Target: TonB-dependent receptor from Cytophagales (the sequence may be one domain of it): MKKQFLFTLFFAFFFAAMSQIQAQSRTVSGTVKDYEGKALQGITVQIKGTTMGAGTNANGGFKMKAGIGVLLVFSKKGFITEEVAIGNKTQIDVTMYPDTRKGKRKRKKAMKKKK

Starting antibody Fv, with residues numbered sequentially along each chain: VH: EVQLQQSGPELVQPGASVKISCKTSGYDFELYFTHWVKQSHGKSLEWIGGIFPMSDKISYKQSFKDKATLTVDKSSSTAYMELNSLTSEDSAVYYCATLGFDYWGQGTLVTVSA VL: DILLTQSPAILSVSPGERVSFSCRASQSVSYGLHWFQQRINGSPRLLIEYASSSASGIPSRFSGSGSGTDFTLTINSVESEDIADYYCQQFGRTPPTFGSGTKLEIK

Folding the sequences together gives this model.
Amino acid sequence: MKKQFLFTLFFAFFFAAMSQIQAQSRTVSGTVKDYEGKALQGITVQIKGTTMGAGTNANGGFKMKAGIGVLLVFSKKGFITEEVAIGNKTQIDVTMYPDTRKGKRKRKKAMKKKK
Amino acid sequence: EVQLQQSGPELVQPGASVKISCKTSGYDFELYFTHWVKQSHGKSLEWIGGIFPMSDKISYKQSFKDKATLTVDKSSSTAYMELNSLTSEDSAVYYCATLGFDYWGQGTLVTVSA
Amino acid sequence: DILLTQSPAILSVSPGERVSFSCRASQSVSYGLHWFQQRINGSPRLLIEYASSSASGIPSRFSGSGSGTDFTLTINSVESEDIADYYCQQFGRTPPTFGSGTKLEIK
Repeated sequence: MKKQFLFTLFFAFFFAAMSQIQAQSRTVSGTVKDYEGKALQGITVQIKGTTMGAGTNANGGFKMKAGIGVLLVFSKKGFITEEVAIGNKTQIDVTMYPDTRKGKRKRKKAMKKKK
Repeated sequence: EVQLQQSGPELVQPGASVKISCKTSGYDFELYFTHWVKQSHGKSLEWIGGIFPMSDKISYKQSFKDKATLTVDKSSSTAYMELNSLTSEDSAVYYCATLGFDYWGQGTLVTVSA
Repeated sequence: DILLTQSPAILSVSPGERVSFSCRASQSVSYGLHWFQQRINGSPRLLIEYASSSASGIPSRFSGSGSGTDFTLTINSVESEDIADYYCQQFGRTPPTFGSGTKLEIK
């Protein structure tokens, strides 16, 4: 009862908030690194479902305009694609994992830690 | 200053190919999509595709997948679009655009003579 | 592909008047809509991004509103330099698509 009520209120609030937010274009920036902390150059950062985006430079940095509340998709051949909801943030830092058995294992461990 | 400078007008025969260039300056060319857009006379704009110079990512509108080929030359910060098997329906002004759609080239008129 | 319907096709107004341009999408594009100005023999110029945010260097008389399927571009006080065609573009879904345009004429 309490969990379902709180979940329903949170879900309703989240949808209501999204429906009331007028999109604002903001400069979003950040860094992309692998699980060893090495900067990842050449990562595509793209607004989900669009062709709007930017790449990461030699320092793993990216800079682009994006609306509030979009999903950013971080991708490169050989890496597990990451989707990040940015909300109202303008600084987005992402860790990416190689699309290998070892990378998948490291990613799974990292996702458990965030719980 | 961000600038996109396109190659000059082309007058070509049906069945030929044309390659349009878009030379860029004033930003990091490798880090942003370059988009190509068609505008037929008296008609609206139509997105052809986009290419991301740093990766192997190329996206085409389905109707242009067999018509257009997008490439880049990173060393000269230049994007290219090749149109093949030209017909009168390909006569249009073609634009390149980048940093989303913030900056546009001046357009390249392609005329396919009957 | 998402169809954008712009209305009216032609707006004819006097300098200083308020005008509004309508753009309707066949499906929701959320806030993924841009407005462009194209003067005769010119390239498209980005005016409004993400439905409501002014692009860099755009005069304050231009504003945008809407979300989902219904979008409006407004010029609060039209100036003679605003003579142009105006296009909406959605990028909320692939492929990006453009409206048919509205021509603004000054009396």

Every structure described here is a computed model, and every binding outcome reflects how a structure prediction model scored that variant's interface, not a laboratory measurement.

### Mutant 1

The first mutant carried a single change in CDR-L1, light-chain Y31→A. It ranked about level with the starting design in silico, so the start remained the running best. Y31 had no lasting contact with the target, and neither did A31. Removing a large aromatic side chain that touches nothing would be expected to cost little, which fits the result.

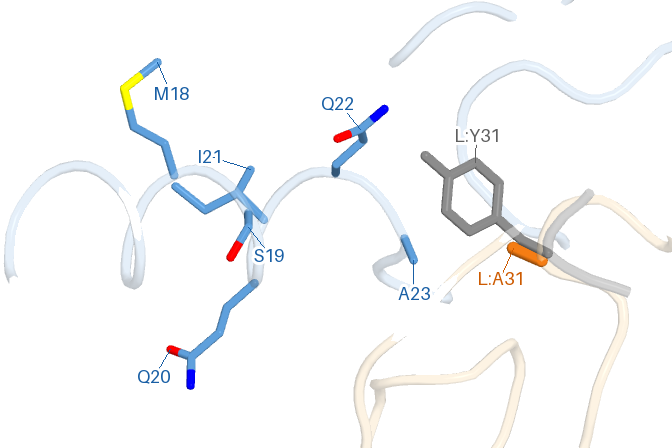
Close-up of light-chain Y31→A near target residues Q22 and A23, with the old side chain in gray, the new one in orange and the target's residues in blue. Dashes in these pictures mark polar contacts in a single prediction; only those that persist from model to model count as bonds in the text.

### Mutant 2

Heavy-chain L31→F/F52→K was combined with light-chain Y31→L/S53→G. This mutant was a far poorer predicted binder than the running best, which was kept. In the running best, heavy-chain L31 (CDR-H1) bonded through its backbone to the backbone of target G55, and F52 (CDR-H2) lay against T44, A54 and G55. Light-chain S53 (CDR-L2) hydrogen-bonded to the backbone of S25. The mutant's modelled pose was too uncertain to read new contacts. Replacing aromatic F52 with a charged lysine may have hurt, but the four changes cannot be separated.

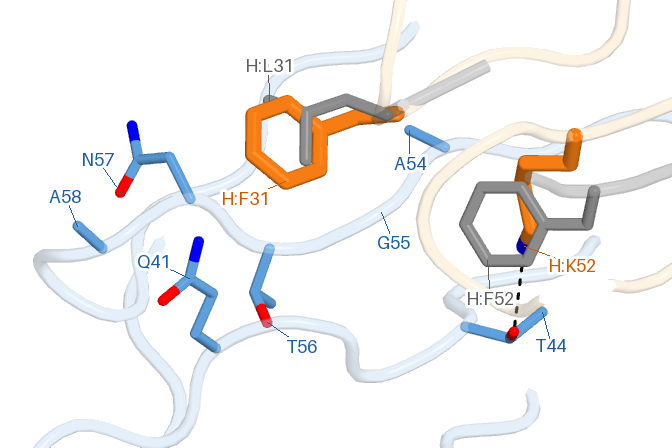
Close-up of heavy-chain L31→F/F52→K with target residues T44, A54, G55 and N57.

### Mutant 3

Heavy-chain Y32→P, a lone change in CDR-H1, was predicted to impair binding severely. The running best stayed as it was. Y32 had rested on target A54 while its side chain hydrogen-bonded to the backbone of K63. Proline has neither the aromatic ring nor the hydroxyl, so it could replace neither contact in kind, a likely reason for the loss. The model no longer placed the binder with confidence.

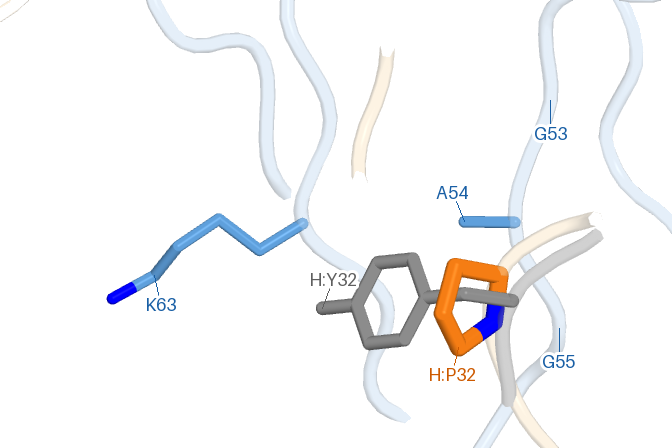
Close-up of heavy-chain Y32→P with target residues A54 and K63.

### Mutant 4

Next came heavy-chain F33→W, also a lone change in CDR-H1. It outperformed the start in silico and became the running best. F33 had sat against target Q46; W33 instead covered T51 and G53 and hydrogen-bonded to the backbone of T51. The larger ring, with a polar group phenylalanine lacks, probably suits this stretch. There were costs elsewhere: heavy-chain K57 lost its hydrogen bond to Q46, and W47 its contact with T51. Y32, however, now also touched K63.

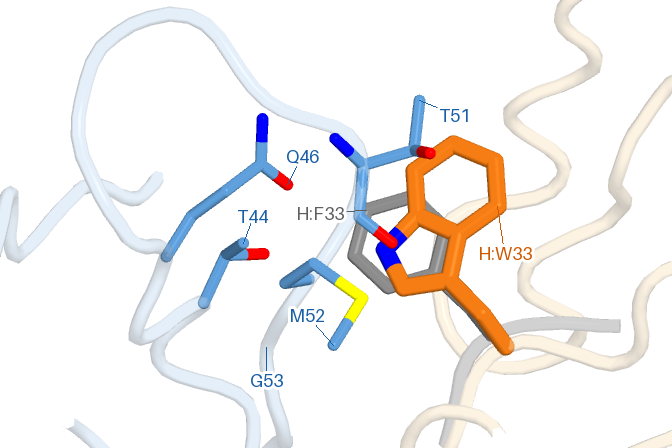
Close-up of heavy-chain F33→W with target residues Q46, T51 and G53.

### Mutant 5

Heavy-chain Y32→D/S59→N was joined with light-chain S52→H/A55→S. The mutant ranked far worse than the running best and was not carried forward. D32 kept only marginal contact with target G53 and A54 and lost K63 altogether. In CDR-H2, N59 touched T51 as faintly as S59 had. In CDR-L2, H52 gained a contact with A23, while position 55 stayed clear of the target. The shorter, non-aromatic D32 is a plausible cause, though the company it kept prevents a firm assignment.

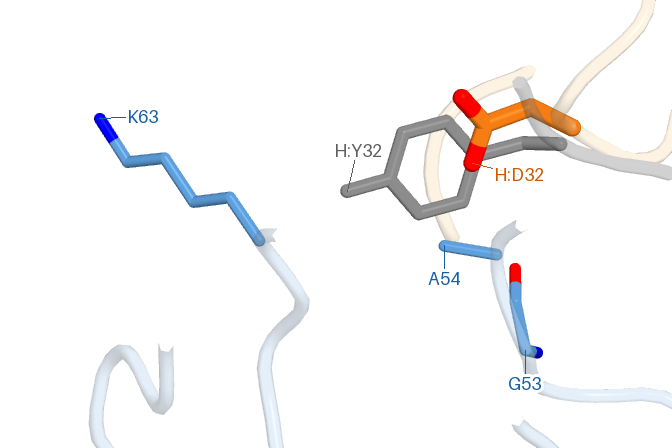
Close-up of heavy-chain Y32→D with target residues G53, A54 and K63.

### Mutant 6

Heavy-chain Y32→F was then tested alone. It underperformed the running best in silico, a plain loss but not a collapse, and the running best was unchanged. F32 still lay against target A54, but the contact with K63 and the hydrogen bond to its backbone were gone. Since the two side chains differ only by a hydroxyl, the missing polar contact is the likely reason. W33 picked up Q46, which evidently did not compensate.

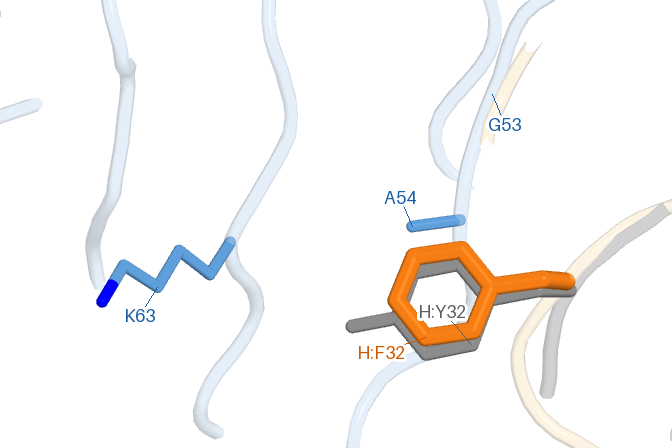
Close-up of heavy-chain Y32→F with target residues A54 and K63.

### Mutant 7

This mutant joined heavy-chain L31→F/S55→G to light-chain S53→K/T94→Y. It was a far poorer predicted binder, and the running best held. Before the changes, L31 contacted target G55 and N57, and light-chain T94 (CDR-L3) hydrogen-bonded to the backbone of G49. Heavy-chain S55 and light-chain S53 made only light contact. Because the new pose was unreliable, no contact can be blamed. Tyrosine at position 94 is much bulkier than threonine and may have fitted poorly, but that is only one possibility among four.

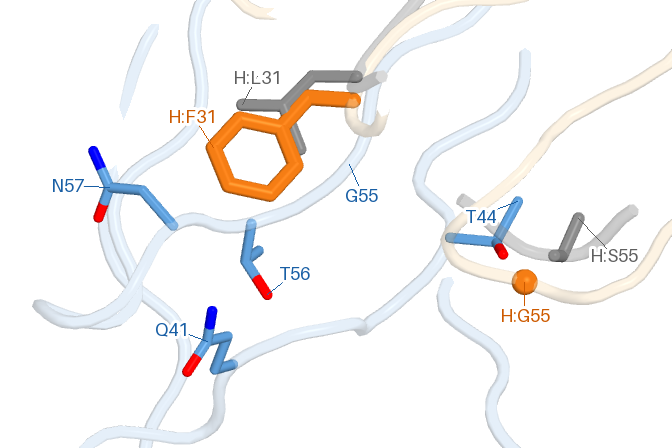
Close-up of heavy-chain L31→F/S55→G with target residues T44, G55 and N57.

### Mutant 8

Heavy-chain F52→W/F101→Y was combined with light-chain S52→T/S53→T. The mutant ranked better than the running best and replaced it. W52 kept target T44 and A54 and added Q46 and G53, while Y101 (CDR-H3) stayed against M52. In CDR-L2, T52 reached Q24, and T53 hydrogen-bonded to the backbone of Q24 and S25. K57 regained its bond to Q46. The wider reach of the larger W52 is a reasonable explanation, but the gain belongs to the set.

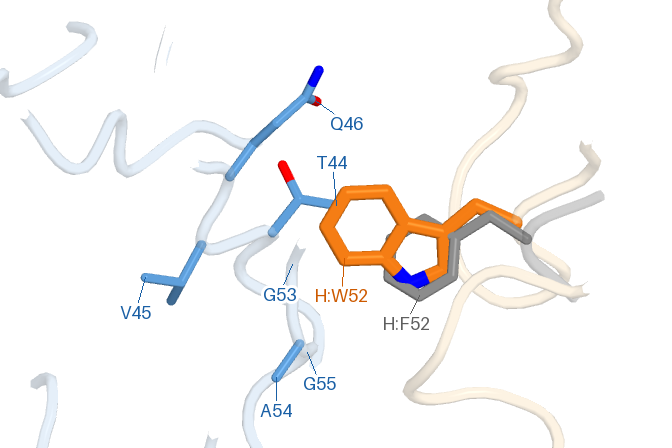
Close-up of heavy-chain F52→W with target residues T44, Q46, G53 and A54.

### Mutant 9

Heavy-chain Y32→L was made together with light-chain Y31→Q/T52→Q/T53→L, and binding was predicted to be greatly impaired. The running best was retained. L32 kept target A54 but lost the bond to the backbone of K63. In the light chain, Q31 and Q52 both lost Q24, and L53 moved from S25 to R26, giving up its hydrogen bonds. A new salt bridge between heavy-chain D102 and K65 did not rescue the design. Leucine's lack of a polar group at both 32 and 53 probably contributed.

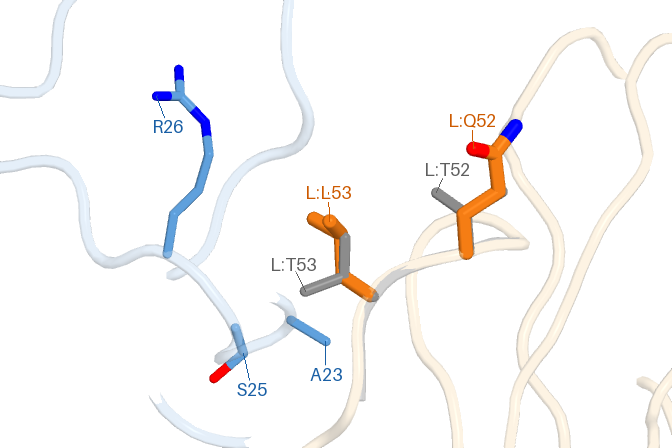
Close-up of light-chain T53→L/T52→Q with target residues S25 and R26, the old binder laid onto the new pose.

### Mutant 10

Heavy-chain L31→A/Y32→P was paired with light-chain Y31→T/G92→Q. The mutant ranked worse than the running best, which was kept. A31 and P32 only grazed the target strand at G53 to G55, and the hydrogen bonds to G55 and K63 were lost. Light-chain T31 no longer reached Q24, and Q92 was as marginal as G92 had been. Light-chain E49 also lost S25. The smaller side chains in CDR-H1 probably left this strand poorly covered, though no single change can be held responsible.

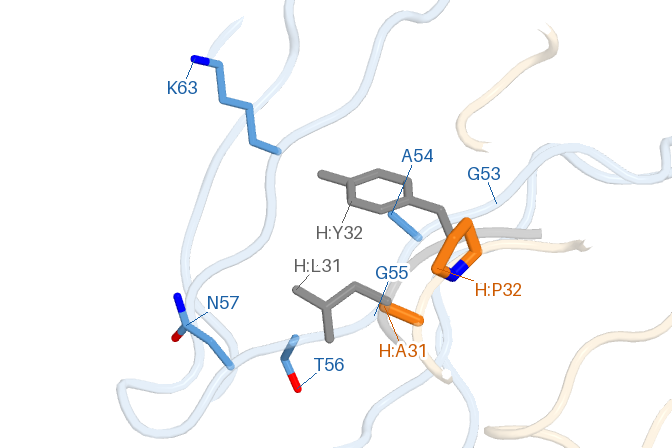
Close-up of heavy-chain L31→A/Y32→P with target residues A54, G55, N57 and K63.

### Mutant 11

Heavy-chain W33→R/S59→P and light-chain Y50→F/T53→I were changed together. The outcome was roughly neutral, so the running best did not move. R33 still met target T51 and bonded to its backbone but left M52. F50 (CDR-L2) held A66 and G67 and exchanged Q24 and S25 for I47 and K65. I53 kept S25 without the hydrogen bonds, and P59 was as peripheral as S59. A salt bridge from heavy-chain D102 to K65 appeared while K57 lost Q46. Such gains and losses may have balanced.

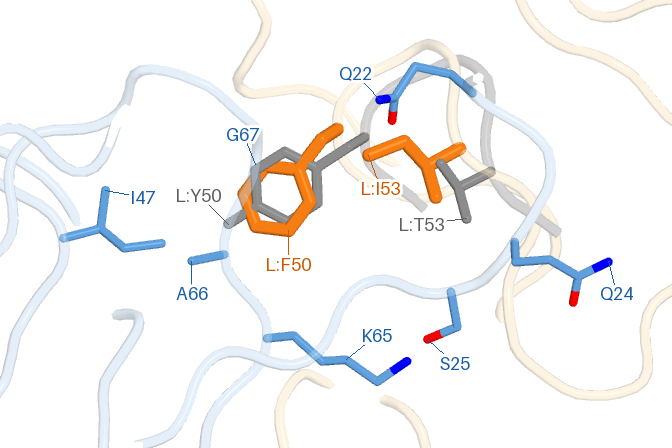
Close-up of light-chain Y50→F/T53→I with target residues S25, I47, K65, A66 and G67.

### Mutant 12

Three heavy-chain changes, K57→L/G100→P/Y101→G, were made with light-chain G92→A. The mutant underperformed badly in silico, leaving the running best in place. L57 lost the hydrogen bond to target Q46, and G101 lost M52, although P100 beside it now touched that methionine. A92 differed little from G92. Glycine has no side chain with which to cover M52, so the loss of Y101 is a likely contributor, but it was not tested alone.

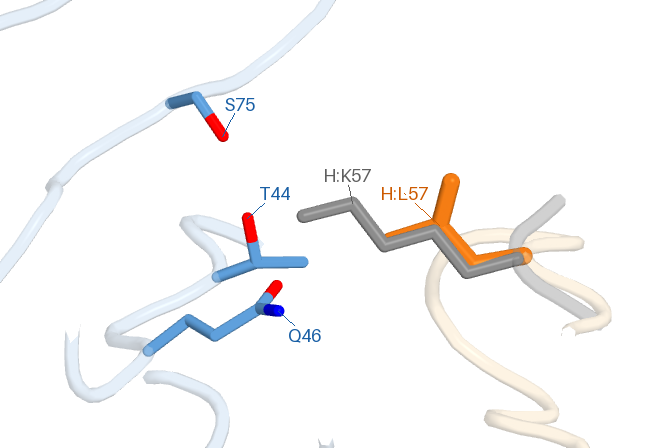
Close-up of heavy-chain K57→L with target residues T44 and Q46.

### Mutant 13

Heavy-chain Y32→M was combined with light-chain Y31→G/E49→R/Y50→I. It ranked far worse, and the running best stood. M32 kept target A54 but not the bond to K63. R49 still touched S25 and K65, yet the salt bridge was gone; placing a positive charge beside a lysine should be unfavorable. I50 lost Q24 and G67, and G31 touched nothing. Heavy-chain Y101 also came away from M52. The damage cannot be divided among the four changes.

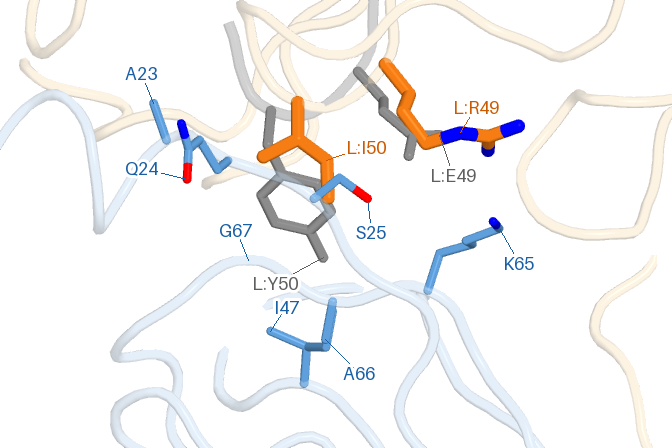
Close-up of light-chain Y50→I/E49→R with target residues S25, K65, A66 and G67.

### Mutant 14

Heavy-chain M54→V/S55→A was joined to light-chain Y31→S/G32→L. This combination was predicted to improve binding and became the running best. V54 (CDR-H2) kept target G42 but gave up T44 and G55, and A55 was as marginal as S55. S31 lost Q24, while L32 made slight contact with T50 and V70. Elsewhere, heavy-chain L31 gained T56, W33 gained G53 and W52 gained V45. The contacts at the changed positions do not explain the improvement.

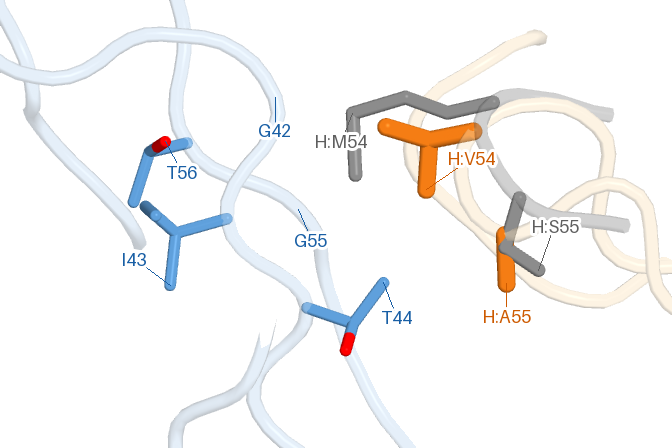
Close-up of heavy-chain M54→V/S55→A with target residues G42, T44 and G55.

### Mutant 15

Heavy-chain Y32→I/A55→V was tested with light-chain E49→M/Y50→L. It was a far poorer predicted binder than the running best, which was kept. Y32 had held target A54 and K63, E49 had bonded to S25 and formed a salt bridge with K65, and Y50 had covered S25, A66 and G67 while bonding to the backbone of K65. The new pose was not dependable. Uncharged methionine cannot form that salt bridge, one probable weakness among several.

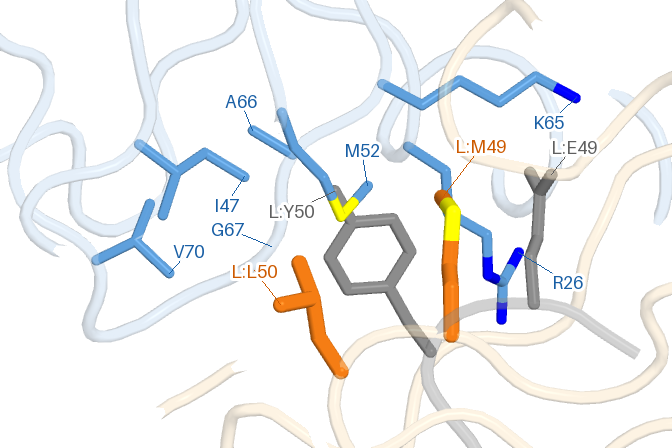
Close-up of light-chain Y50→L/E49→M with target residues K65, A66 and G67.

### Mutant 16

Heavy-chain D28→E/L31→I was made with light-chain Y50→G/P96→M. Predicted binding fell sharply, and the running best was unchanged. I31 kept the backbone bond to target G55 but lost T56 and N57. E28 and M96 stayed marginal. G50 touched nothing, giving up S25, K65, A66 and G67, and neighboring E49 let go of S25. With no side chain at position 50, a patch of the target was probably left uncovered, though the change was not isolated.

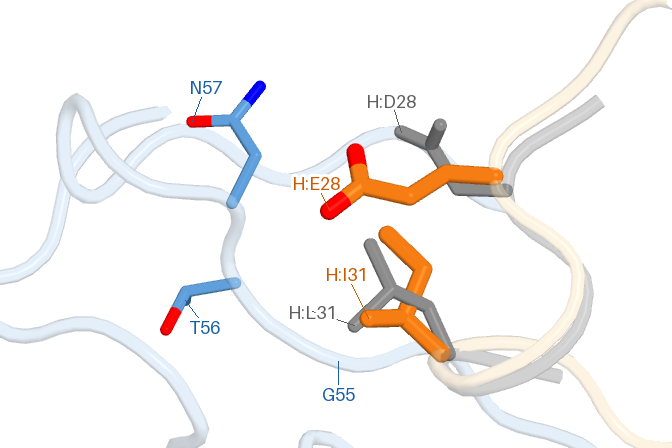
Close-up of heavy-chain D28→E/L31→I with target residues G55, T56 and N57.

### Mutant 17

Light-chain R93→W, a single change in CDR-L3, left the predicted ranking essentially unchanged, and the running best was not replaced. Neither R93 nor W93 held a lasting contact with the target. Exchanging a charged side chain for a large aromatic one therefore appears to matter little here.

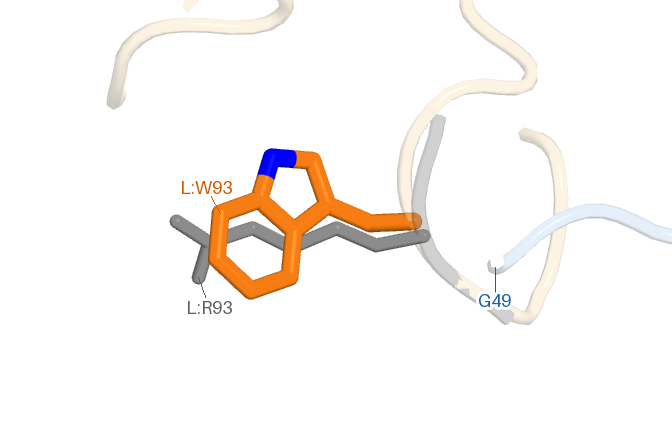
Close-up of light-chain R93→W near target residue G49.

### Mutant 18

The last mutant carried light-chain T53→N alone, in CDR-L2. It scored on a par with the running best, which was retained. T53 had rested on target S25 and bonded to its backbone; N53 moved to Q24. Light-chain Y50 lost S25, but S54 formed a backbone-to-backbone bond with S25, and heavy-chain D102 a salt bridge with K65. These new polar contacts may have offset the losses.

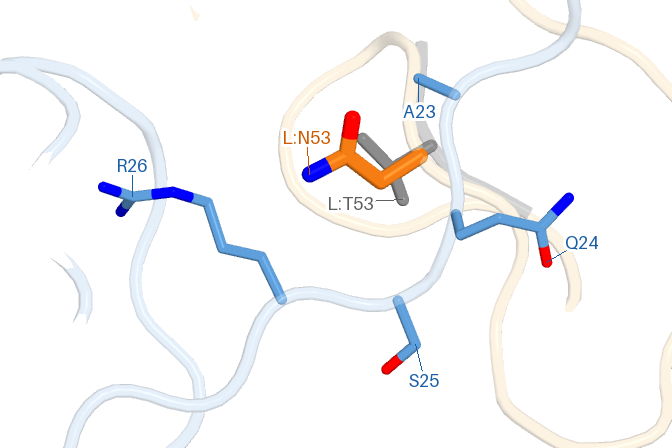
Close-up of light-chain T53→N with target residues Q24 and S25.

### The final design

Mutant 14 was the overall best. It ranked far better in silico than the starting design, and its modelled interface was confident.

Final antibody Fv: VH: EVQLQQSGPELVQPGASVKISCKTSGYDFELYWTHWVKQSHGKSLEWIGGIWPVADKISYKQSFKDKATLTVDKSSSTAYMELNSLTSEDSAVYYCATLGYDYWGQGTLVTVSA VL: DILLTQSPAILSVSPGERVSFSCRASQSVSSLLHWFQQRINGSPRLLIEYATTSASGIPSRFSGSGSGTDFTLTINSVESEDIADYYCQQFGRTPPTFGSGTKLEIK

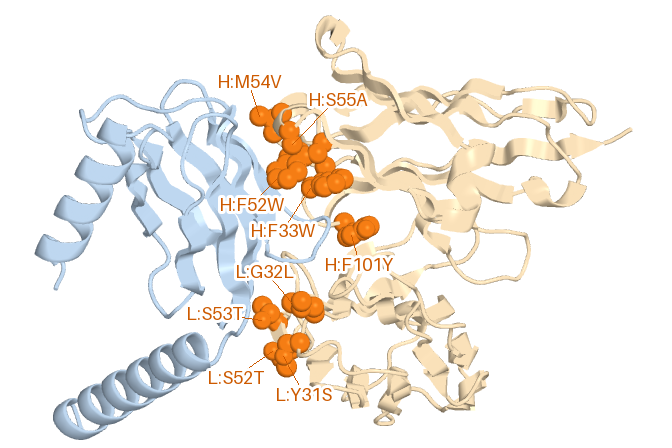
The whole final complex, with the target in pale blue, the binder in pale orange and the side chains that differ from the start as orange spheres.

### What this target wants from a binder

The predictions favor a heavy chain that lays aromatic side chains along the target's G53–G55 strand and the neighboring T51 and M52. Tyrosine at heavy-chain 32 is the clearest requirement: every replacement ranked worse, and phenylalanine alone showed that the hydroxyl matters. Tryptophan at 33 helped on its own, although arginine was tolerated within a neutral set. Tryptophan at 52 and tyrosine at 101 arrived together in an improved design, so their separate worth is unproven. Leucine at 31 is best left alone, since all sets changing it lost ground.

In the light chain, the predictions favor a negative charge at 49, facing K65, and an aromatic side chain at 50, over A66 and G67. Phenylalanine was tolerated at 50, whereas isoleucine, leucine and glycine appeared only in failing sets. Position 53 accepted threonine, asparagine and, in company, isoleucine. Positions 31 and 93 look permissive.

The things to avoid are proline or a side chain without a hydroxyl at heavy-chain 32, and, more tentatively, a positive charge at light-chain 49 or the loss of the aromatic ring at light-chain 50.